The target is the sensory rhodopsin transducer from the Terrabacteria group.

Target sequence: MPEGHGHRVWIIPDGYIPSTSSDAIGPSGYISHESLCILNDGTEPAHCTLDIFFEDREPIKGIKFTVDAERSLHLRLDKLTADDGSPLIPRDTCYSLRITSDRNIVVQHSRLDVTQPNEALFTTIAYHAD

Starting nanobody (VHH), numbered sequentially along the chain: QVQLQESGGGLVQAGGSLRLSCAASGNLSRFLYMGWYRQAPGKEREFVAAIIGDSYTLYADSVKGRFTISRDNAKNTVYLQMNSLKPEDTAVYYCASDGTDYWGQGTQVTVSS

The predicted pose of the binder on its target:
Amino acid sequence: MPEGHGHRVWIIPDGYIPSTSSDAIGPSGYISHESLCILNDGTEPAHCTLDIFFEDREPIKGIKFTVDAERSLHLRLDKLTADDGSPLIPRDTCYSLRITSDRNIVVQHSRLDVTQPNEALFTTIAYHAD
Amino acid sequence: QVQLQESGGGLVQAGGSLRLSCAASGNLSRFLYMGWYRQAPGKEREFVAAIIGDSYTLYADSVKGRFTISRDNAKNTVYLQMNSLKPEDTAVYYCASDGTDYWGQGTQVTVSS
């Protein structure tokens, strides 16, 4: 089967990377973070674009990346860095994501919040808009 | 385990050029973020340039227009082309992946006036 499963347009409305500090480590040994997890189970590379939208500032659009054929890609959104060395996506800031692709992919979003000792984990399959 | 190794540093006169390379031991294409940082003696490590994905590039204001970051996933290598070098560009240059989780050992760049 040359074309993989899934869709070409994915939306994650509720992005939020908690922390009073980017280096705060919870009992698990992790810091608070969000992950974008993508599967391309097709036989061709998926050429993708990530767009990031905010409540109070201009979106960051046009981040191109590739998920190779028959591969997964796991991305830490908290590890993207802006041109001044600060996080591209600021902590404690609401954002939304749109992922577009020239091939079918499946997109999952996760959040780990270690701001409290019980630590909170959240995950969802993204909304496909096509 | 990913290992990063910088190369291409050296001594160059002001106005000159150098091309730094960062070779990865693992599959570089799995890292969305690749970056270059530098640290001069007695100063904090500072951001220089990053490439996010295949072609989304970011630069510190101090190097915009002079430095160019690129990546070649087939060669498992990230490059920093440094043109119009100034004495203030003198530093140890570090390659980093996945934010700051993996660092190379650094390569010295010295720009003489």

All structures and effects on binding described here are computed predictions, and none has been measured.

## Design 1: position 32

The first design has phenylalanine in place of Leu32, in the binder's CDR1. It is predicted to bind far more strongly than the starting nanobody. Leucine rests against target Phe65, Leu75 and Leu80; phenylalanine keeps these partners and also reaches Ile63 and Leu73, suggesting that the ring fills this hydrophobic patch more completely. Binder Asp54 and Gly99 also gain hydrogen bonds to the backbone of target Thr66 and Lys79, respectively. This design becomes the template, the sequence on which further changes are made.

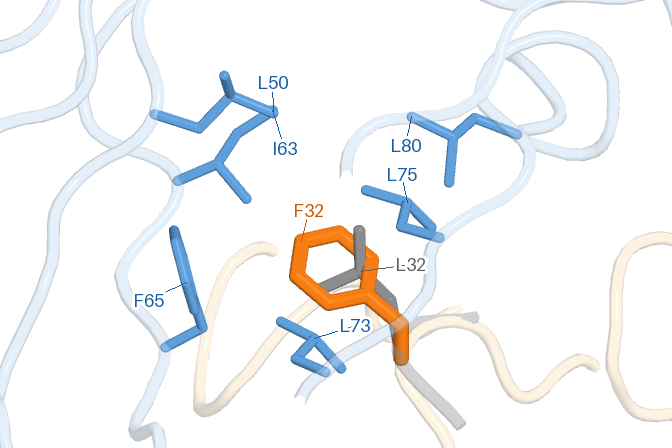
Phenylalanine (orange) in place of binder Leu32 (gray), with target Leu50, Ile63, Phe65, Leu73, Leu75 and Leu80 (blue). Only one of the repeated predictions is pictured each time, with dashes for its possible hydrogen bonds; the text counts only contacts that most of the models share.

## Design 2: position 54

For this binder, methionine in place of Asp54 in CDR2 is predicted to be roughly neutral for binding. Methionine keeps the main-chain hydrogen bond with target Lys64 and the contact with Lys64 and Phe65, but loses the hydrogen bonds to Thr66. Elsewhere, binder Phe32 loses target Leu73, while binder Asp98 gains a salt bridge with target Lys79. The Thr66 bonds may be dispensable, or their loss may be offset. The template keeps Asp54.

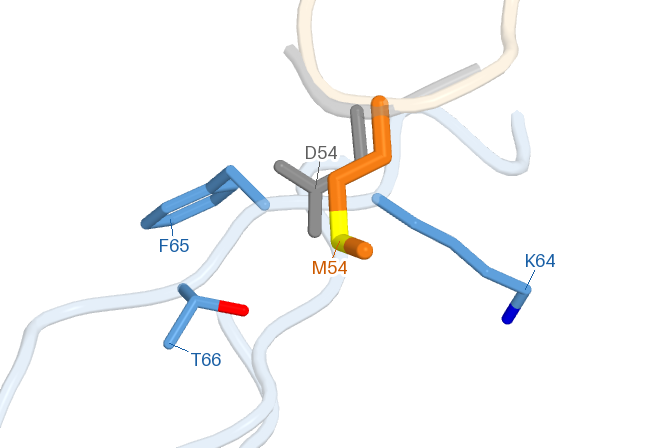
Methionine in place of binder Asp54, beside target Lys64, Phe65 and Thr66.

## Design 3: positions 28 and 58

With phenylalanine in place of Leu28 in CDR1 and asparagine in place of Leu58 in CDR2, the binder's modelled grip neither tightens nor loosens appreciably. Neither side chain at position 28 makes lasting contact with the target. Asn58 lies against target Ala82 and Asp83, as leucine does, and adds a hydrogen bond to the backbone of Thr81. Against this, binder Asp54 loses its bond to the target Thr66 backbone, and binder Asp101 its packing with target Lys79. Neither change is kept.

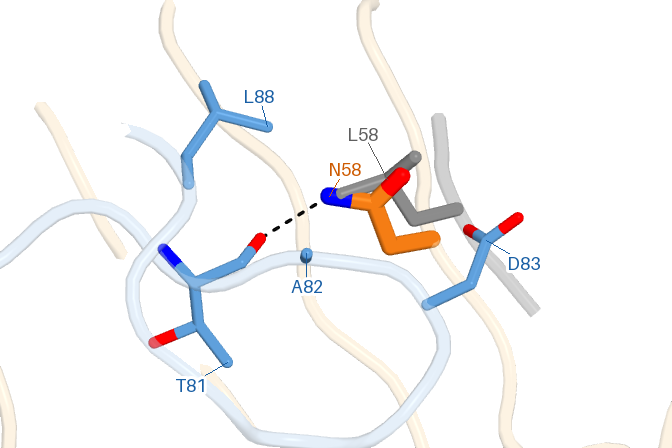
Asparagine in place of binder Leu58, with target Thr81, Ala82, Asp83 and Leu88.

## Design 4: positions 32 and 59

This design has methionine in place of Phe32 and histidine in place of Tyr59 in CDR2. It is predicted to bind more weakly than the template. Met32 retains target Phe65 and Leu75 but gives up Ile63, Leu73 and Leu80, whereas either residue at binder position 59 only grazes target Asp83. Poorer coverage of the hydrophobic patch is the likelier cause, although the changes are not tested separately. Both are dropped.

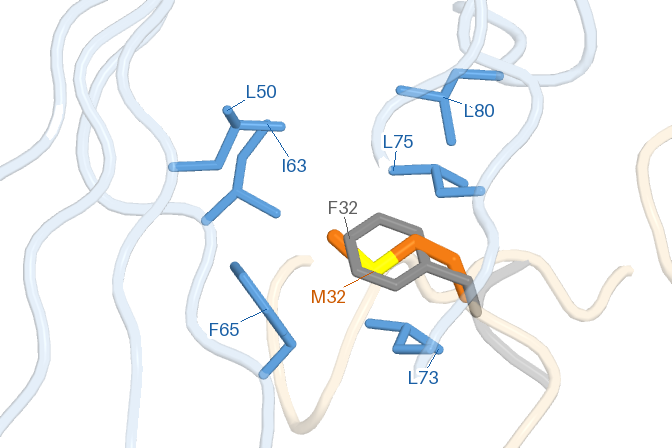
Methionine in place of binder Phe32, among target Ile63, Phe65, Leu73, Leu75 and Leu80.

## Design 5: position 55

For this binder, aspartate in place of Ser55 in CDR2 makes little difference to predicted binding. An acid here could in principle pair with target Lys64, but the aspartate, like the serine, only brushes it. Binder Asp54 meanwhile loses its hydrogen bonds to target Thr66, and binder Asp98 gains a salt bridge with target Lys79. The template is unchanged.

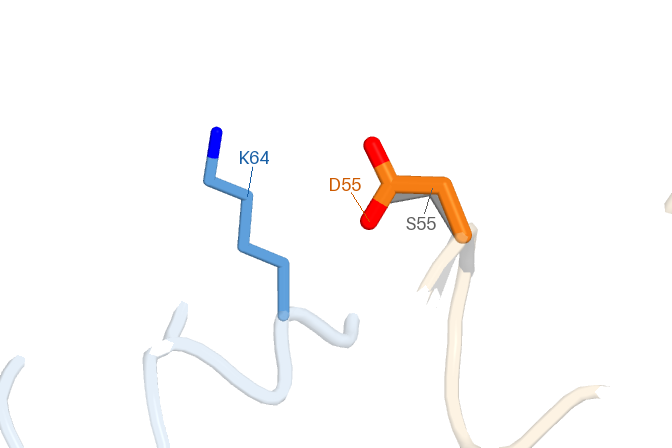
Aspartate in place of binder Ser55, near target Lys64.

## Design 6: positions 54 and 55

With glutamate in place of Asp54 and aspartate in place of Ser55, the binder's predicted grip on the target tightens. Glu54 preserves the contacts with target Lys64, Phe65 and Thr66, and Asp55 now forms a salt bridge with that lysine. Binder Phe47 and Asp98 gain contact with target Gly85 and Lys79, respectively, while binder Phe32 loses target Leu73.

Because Asp55 alone is neutral, the gain appears to need Glu54. Its longer side chain may let the loop hold target Thr66 while Asp55 reaches the lysine. Both changes join Phe32 in the template.

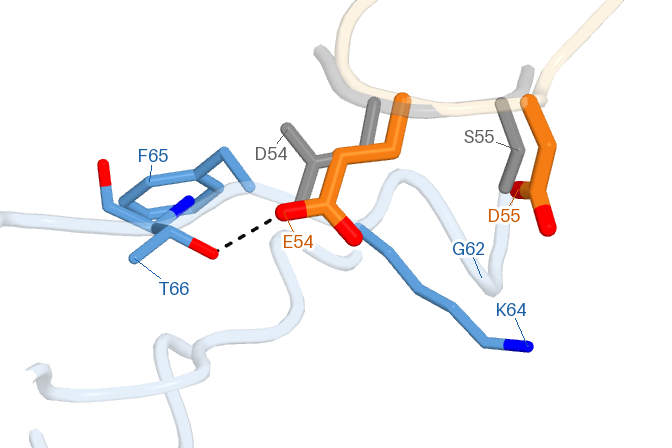
Glutamate and aspartate in place of binder Asp54 and Ser55, with target Gly62, Lys64, Phe65 and Thr66.

## Design 7: position 98

This design has tryptophan in place of Asp98 in CDR3. It is predicted to bind far more weakly than the template. The template's aspartate forms a salt bridge with target Lys79. Tryptophan lies against target Arg76 and Lys79 but cannot balance their positive charge, and binder Phe47 loses contact with target Gly85. This basic patch seems to suit a small acid better than a bulky ring, and Asp98 stays.

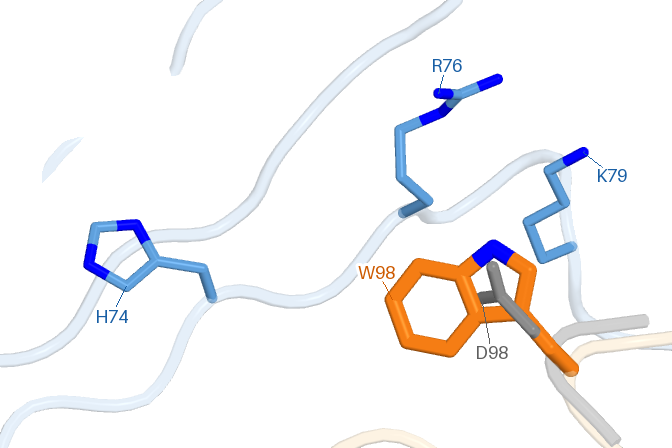
Tryptophan in place of binder Asp98, with target His74, Arg76 and Lys79.

## Design 8: position 56

For this binder, serine in place of Tyr56 in CDR2 greatly hinders predicted binding. The tyrosine ring covers target Ile60 and Ile63, a nonpolar surface that a small, polar serine is unlikely to bury. The variant cannot be placed reliably on the target, so this explanation rests on the template's contacts alone. Tyr56 is retained.

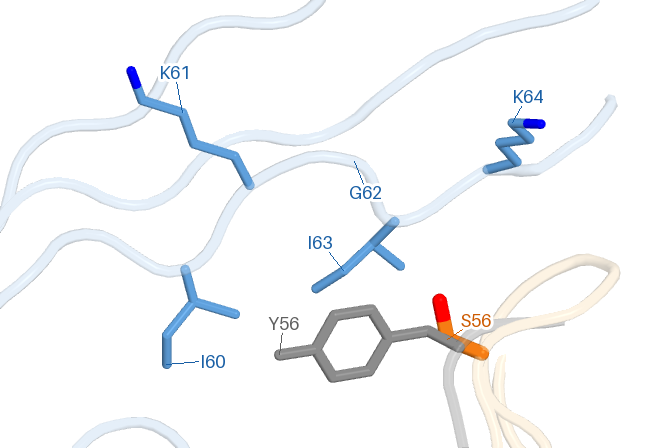
Serine in place of binder Tyr56, with target residues Ile60 through Lys64.

## Design 9: positions 58 and 98

With histidine in place of Leu58 and tryptophan in place of Asp98, the binder's modelled grip loosens sharply. His58 loses leucine's contacts with target Ala82 and Asp83 and only skims Leu88. Trp98 again gives up the salt bridge with target Lys79. Since the tryptophan alone causes a large loss, the cost of the histidine cannot be judged. Neither change is carried forward.

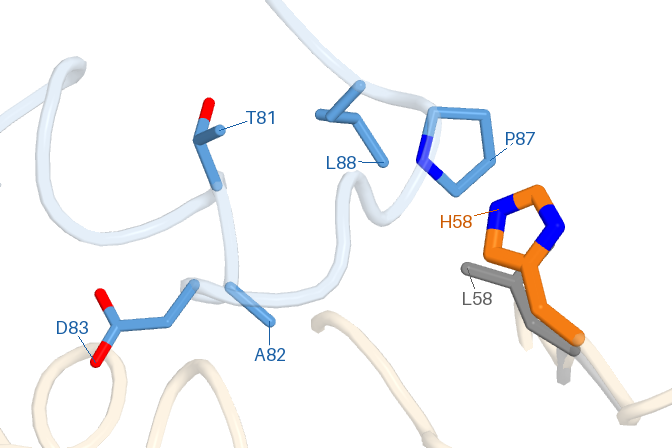
Histidine in place of binder Leu58, with target Thr81, Ala82, Asp83, Pro87 and Leu88.

## Design 10: positions 55 and 56

This design has valine in place of Asp55 and phenylalanine in place of Tyr56. It is expected to bind more weakly than the template. Phe56 still covers target Ile60 and Ile63, while Val55 touches target Lys64 without the salt bridge. The missing charge pair is a plausible cause, but removal of the tyrosine hydroxyl may also contribute. The template stays as it is.

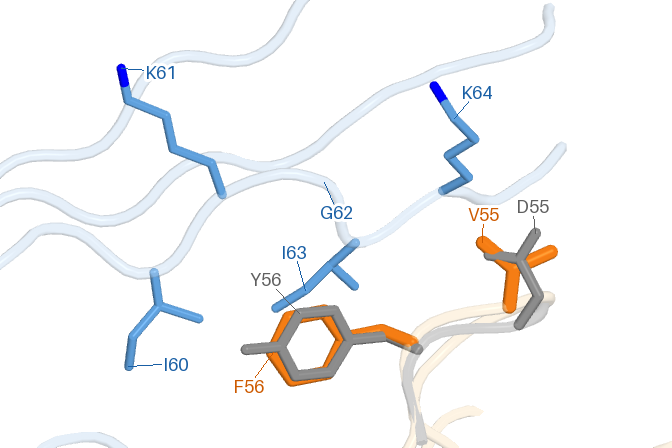
Valine and phenylalanine in place of binder Asp55 and Tyr56, along target residues Ile60 through Lys64.

## Design 11: positions 32 and 59

For this binder, tryptophan in place of both Phe32 and Tyr59 is predicted to hinder binding severely. Trp32 contacts target Phe65, Leu73 and Leu75 but loses Ile63 and Leu80. Binder Tyr33 also parts from target Leu80, and binder Ile52 from target Ile63, as though the larger ring props the surfaces apart. Trp59 remains at the fringe of target Asp83, and its share of the loss is unresolved. Both changes are discarded.

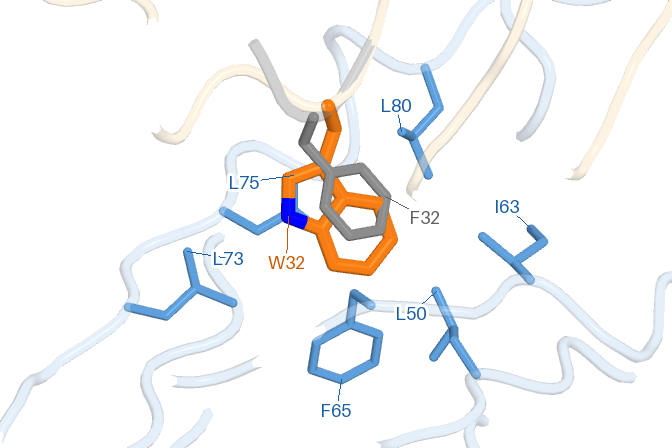
Tryptophan in place of binder Phe32, among target Ile63, Phe65, Leu73, Leu75 and Leu80.

## Design 12: positions 98 and 99

With asparagine in place of Asp98 and glutamine in place of Gly99, both in CDR3, the binder's computed grip loosens greatly. Asn98 still meets target Lys79 but has no charge for a salt bridge. Gln99 loses glycine's main-chain hydrogen bond with that lysine and makes only glancing contact with target Lys79 and Leu80. The lost charge, the lost flexibility of glycine, or both could be responsible. Neither change is kept.

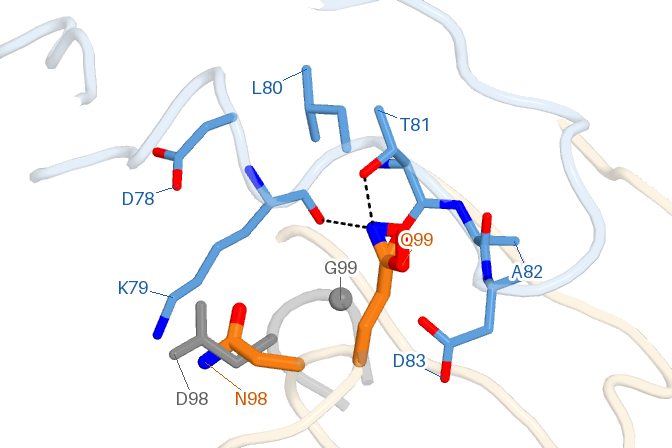
Asparagine and glutamine in place of binder Asp98 and Gly99, with target residues Asp78 through Asp83.

## Design 13: positions 52 and 59

This design has leucine in place of Ile52 and tryptophan in place of Tyr59, both in CDR2. It is predicted to bind more weakly than the template. Leu52 keeps target Ile63 and reaches target Leu80, which binder Tyr33 in turn loses. Trp59, like tyrosine, scarcely meets target Asp83. These small shifts do not clearly explain the result, and the template is unchanged.

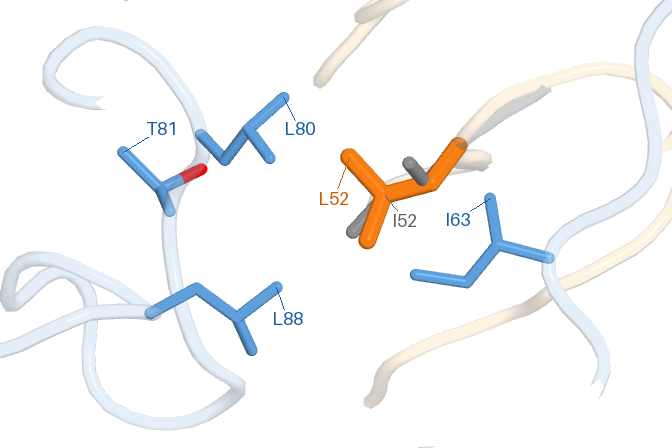
Leucine in place of binder Ile52, with target Ile63, Leu80, Thr81 and Leu88.

## Design 14: positions 32 and 54

For this binder, tryptophan in place of Phe32 together with tyrosine in place of Glu54 greatly hinders predicted binding. No dependable model of the complex emerges. In the template both positions touch target Phe65, so enlarging them together may crowd that region and disturb the hydrogen bonds to target Lys64 and Thr66. Neither change can be singled out, and both are dropped.

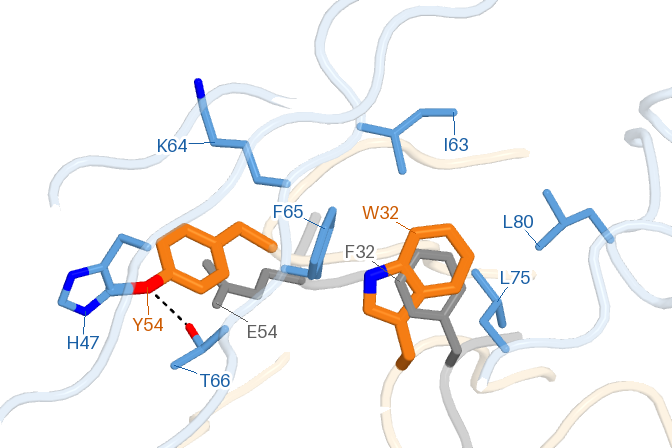
Tryptophan and tyrosine in place of binder Phe32 and Glu54, with target Ile63, Lys64, Phe65, Thr66, Leu75 and Leu80.

## Design 15: position 29

With leucine in place of Ser29 in CDR1, the binder's modelled grip loosens. Serine lightly brushes target Leu73 and His74, whereas leucine finds no consistent partner, and binder Asp98 loses its packing with target Lys79. The direct contacts explain little, so an indirect effect on loop shape is possible. Ser29 stays.

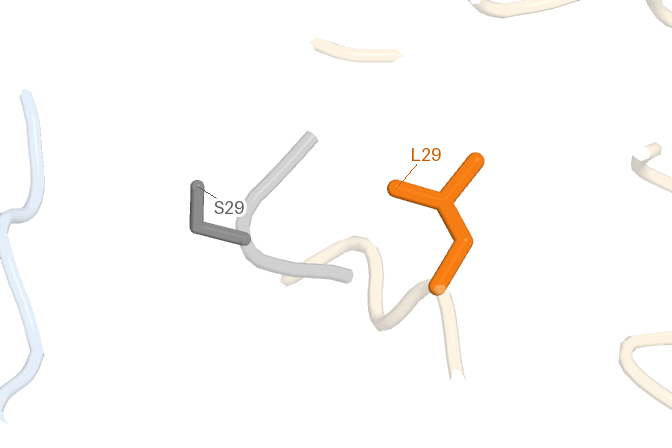
Leucine in place of binder Ser29, with the old binder laid onto the new pose and no target residue near enough to draw.

## Design 16: positions 33 and 58

This design has glutamine in place of Tyr33 in CDR1 and asparagine in place of Leu58. It is predicted to bind more strongly than the template. Gln33 keeps tyrosine's contact with target Leu80 and Thr81, adding hydrogen bonds to the backbone of Lys79 and Thr81 and to the Thr81 side chain. Asn58 also bonds to the target Thr81 backbone while staying against Ala82 and Asp83. Elsewhere, binder Phe32 regains target Leu73, binder Phe47 meets target Thr81, and the binder's Tyr59 backbone bonds to target Asp83, although binder Gly99 loses its bond to target Lys79.

Amide side chains appear well matched to the exposed backbone of this target loop. Asn58 brings no gain in design 3, which hints at Gln33 or the pairing, but no design isolates either. Both changes enter the template.

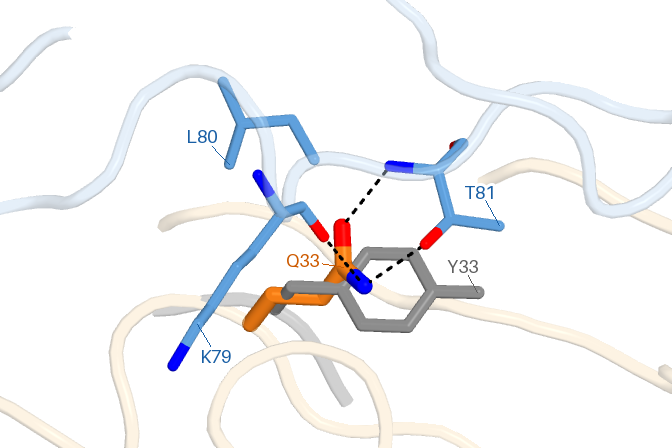
Glutamine in place of binder Tyr33, with target Lys79, Leu80 and Thr81.

## Design 17: positions 53 and 99

For this binder, arginine in place of Gly53 in CDR2 together with serine in place of Gly99 is predicted to hinder binding severely. In the template, Gly53 lies just within reach of target Ile63, Lys64 and Phe65, and Gly99 of target Lys79. Arginine may be too bulky there or be repelled by target Lys64, and either glycine may be needed for loop shape. The variant's position on the target is too uncertain to tell, and neither change is kept.

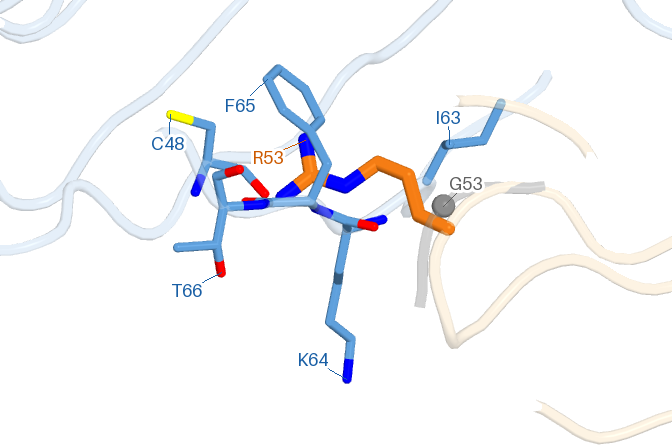
Arginine in place of binder Gly53, laid onto the earlier design's pose, with target Cys48, Ile63, Lys64, Phe65 and Thr66.

## The final design

Design 16 is the best overall. It differs from the starting nanobody by Phe32, Gln33, Glu54, Asp55 and Asn58, and is predicted to bind far more strongly, with a confidently modelled interface.

Final sequence: QVQLQESGGGLVQAGGSLRLSCAASGNLSRFFQMGWYRQAPGKEREFVAAIIGEDYTNYADSVKGRFTISRDNAKNTVYLQMNSLKPEDTAVYYCASDGTDYWGQGTQVTVSS

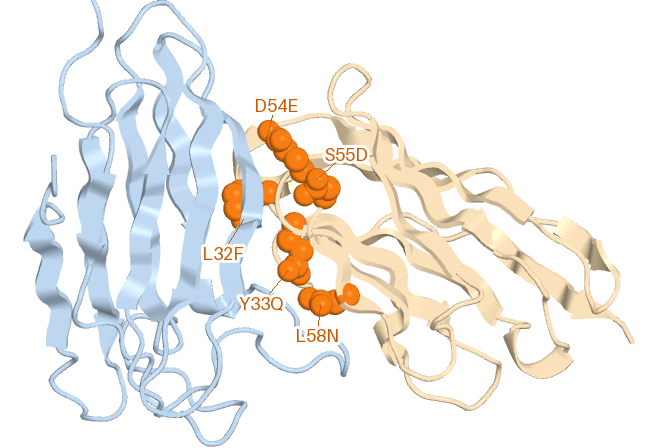
The whole final complex, with the target pale blue, the binder pale orange and the side chains that differ from the start as orange spheres.

## What the predictions favor

The predictions favor a closely fitted cover for the target's hydrophobic surface. Phenylalanine at binder position 32 spans target Ile63, Phe65, Leu73, Leu75 and Leu80; leucine does less well, as does every design with methionine or tryptophan there. Alongside it, binder Ile52 meets target Ile63, and an aromatic ring at binder position 56 covers target Ile60 and Ile63.

Around this core, they favor acids facing the target's lysines: binder Glu54 with Asp55 at target Lys64, and binder Asp98 and Asp101 near target Lys79. Every design that replaces Asp98 fares far worse, although it is Asp101 that holds the salt bridge in the final model. The target loop from Lys79 to Gly85 suits the amide pair of binder Gln33 and Asn58, supported by framework Phe47 and by the binder's own Lys64, which pairs with target Asp83.

The predictions argue against shrinking binder Tyr56 to serine, putting leucine at position 29, or removing the acid at 98. With less certainty, since the changes come in pairs, they also argue against valine at 55, an oversized ring at 32, and side chains in place of the binder's loop glycines 53 and 99.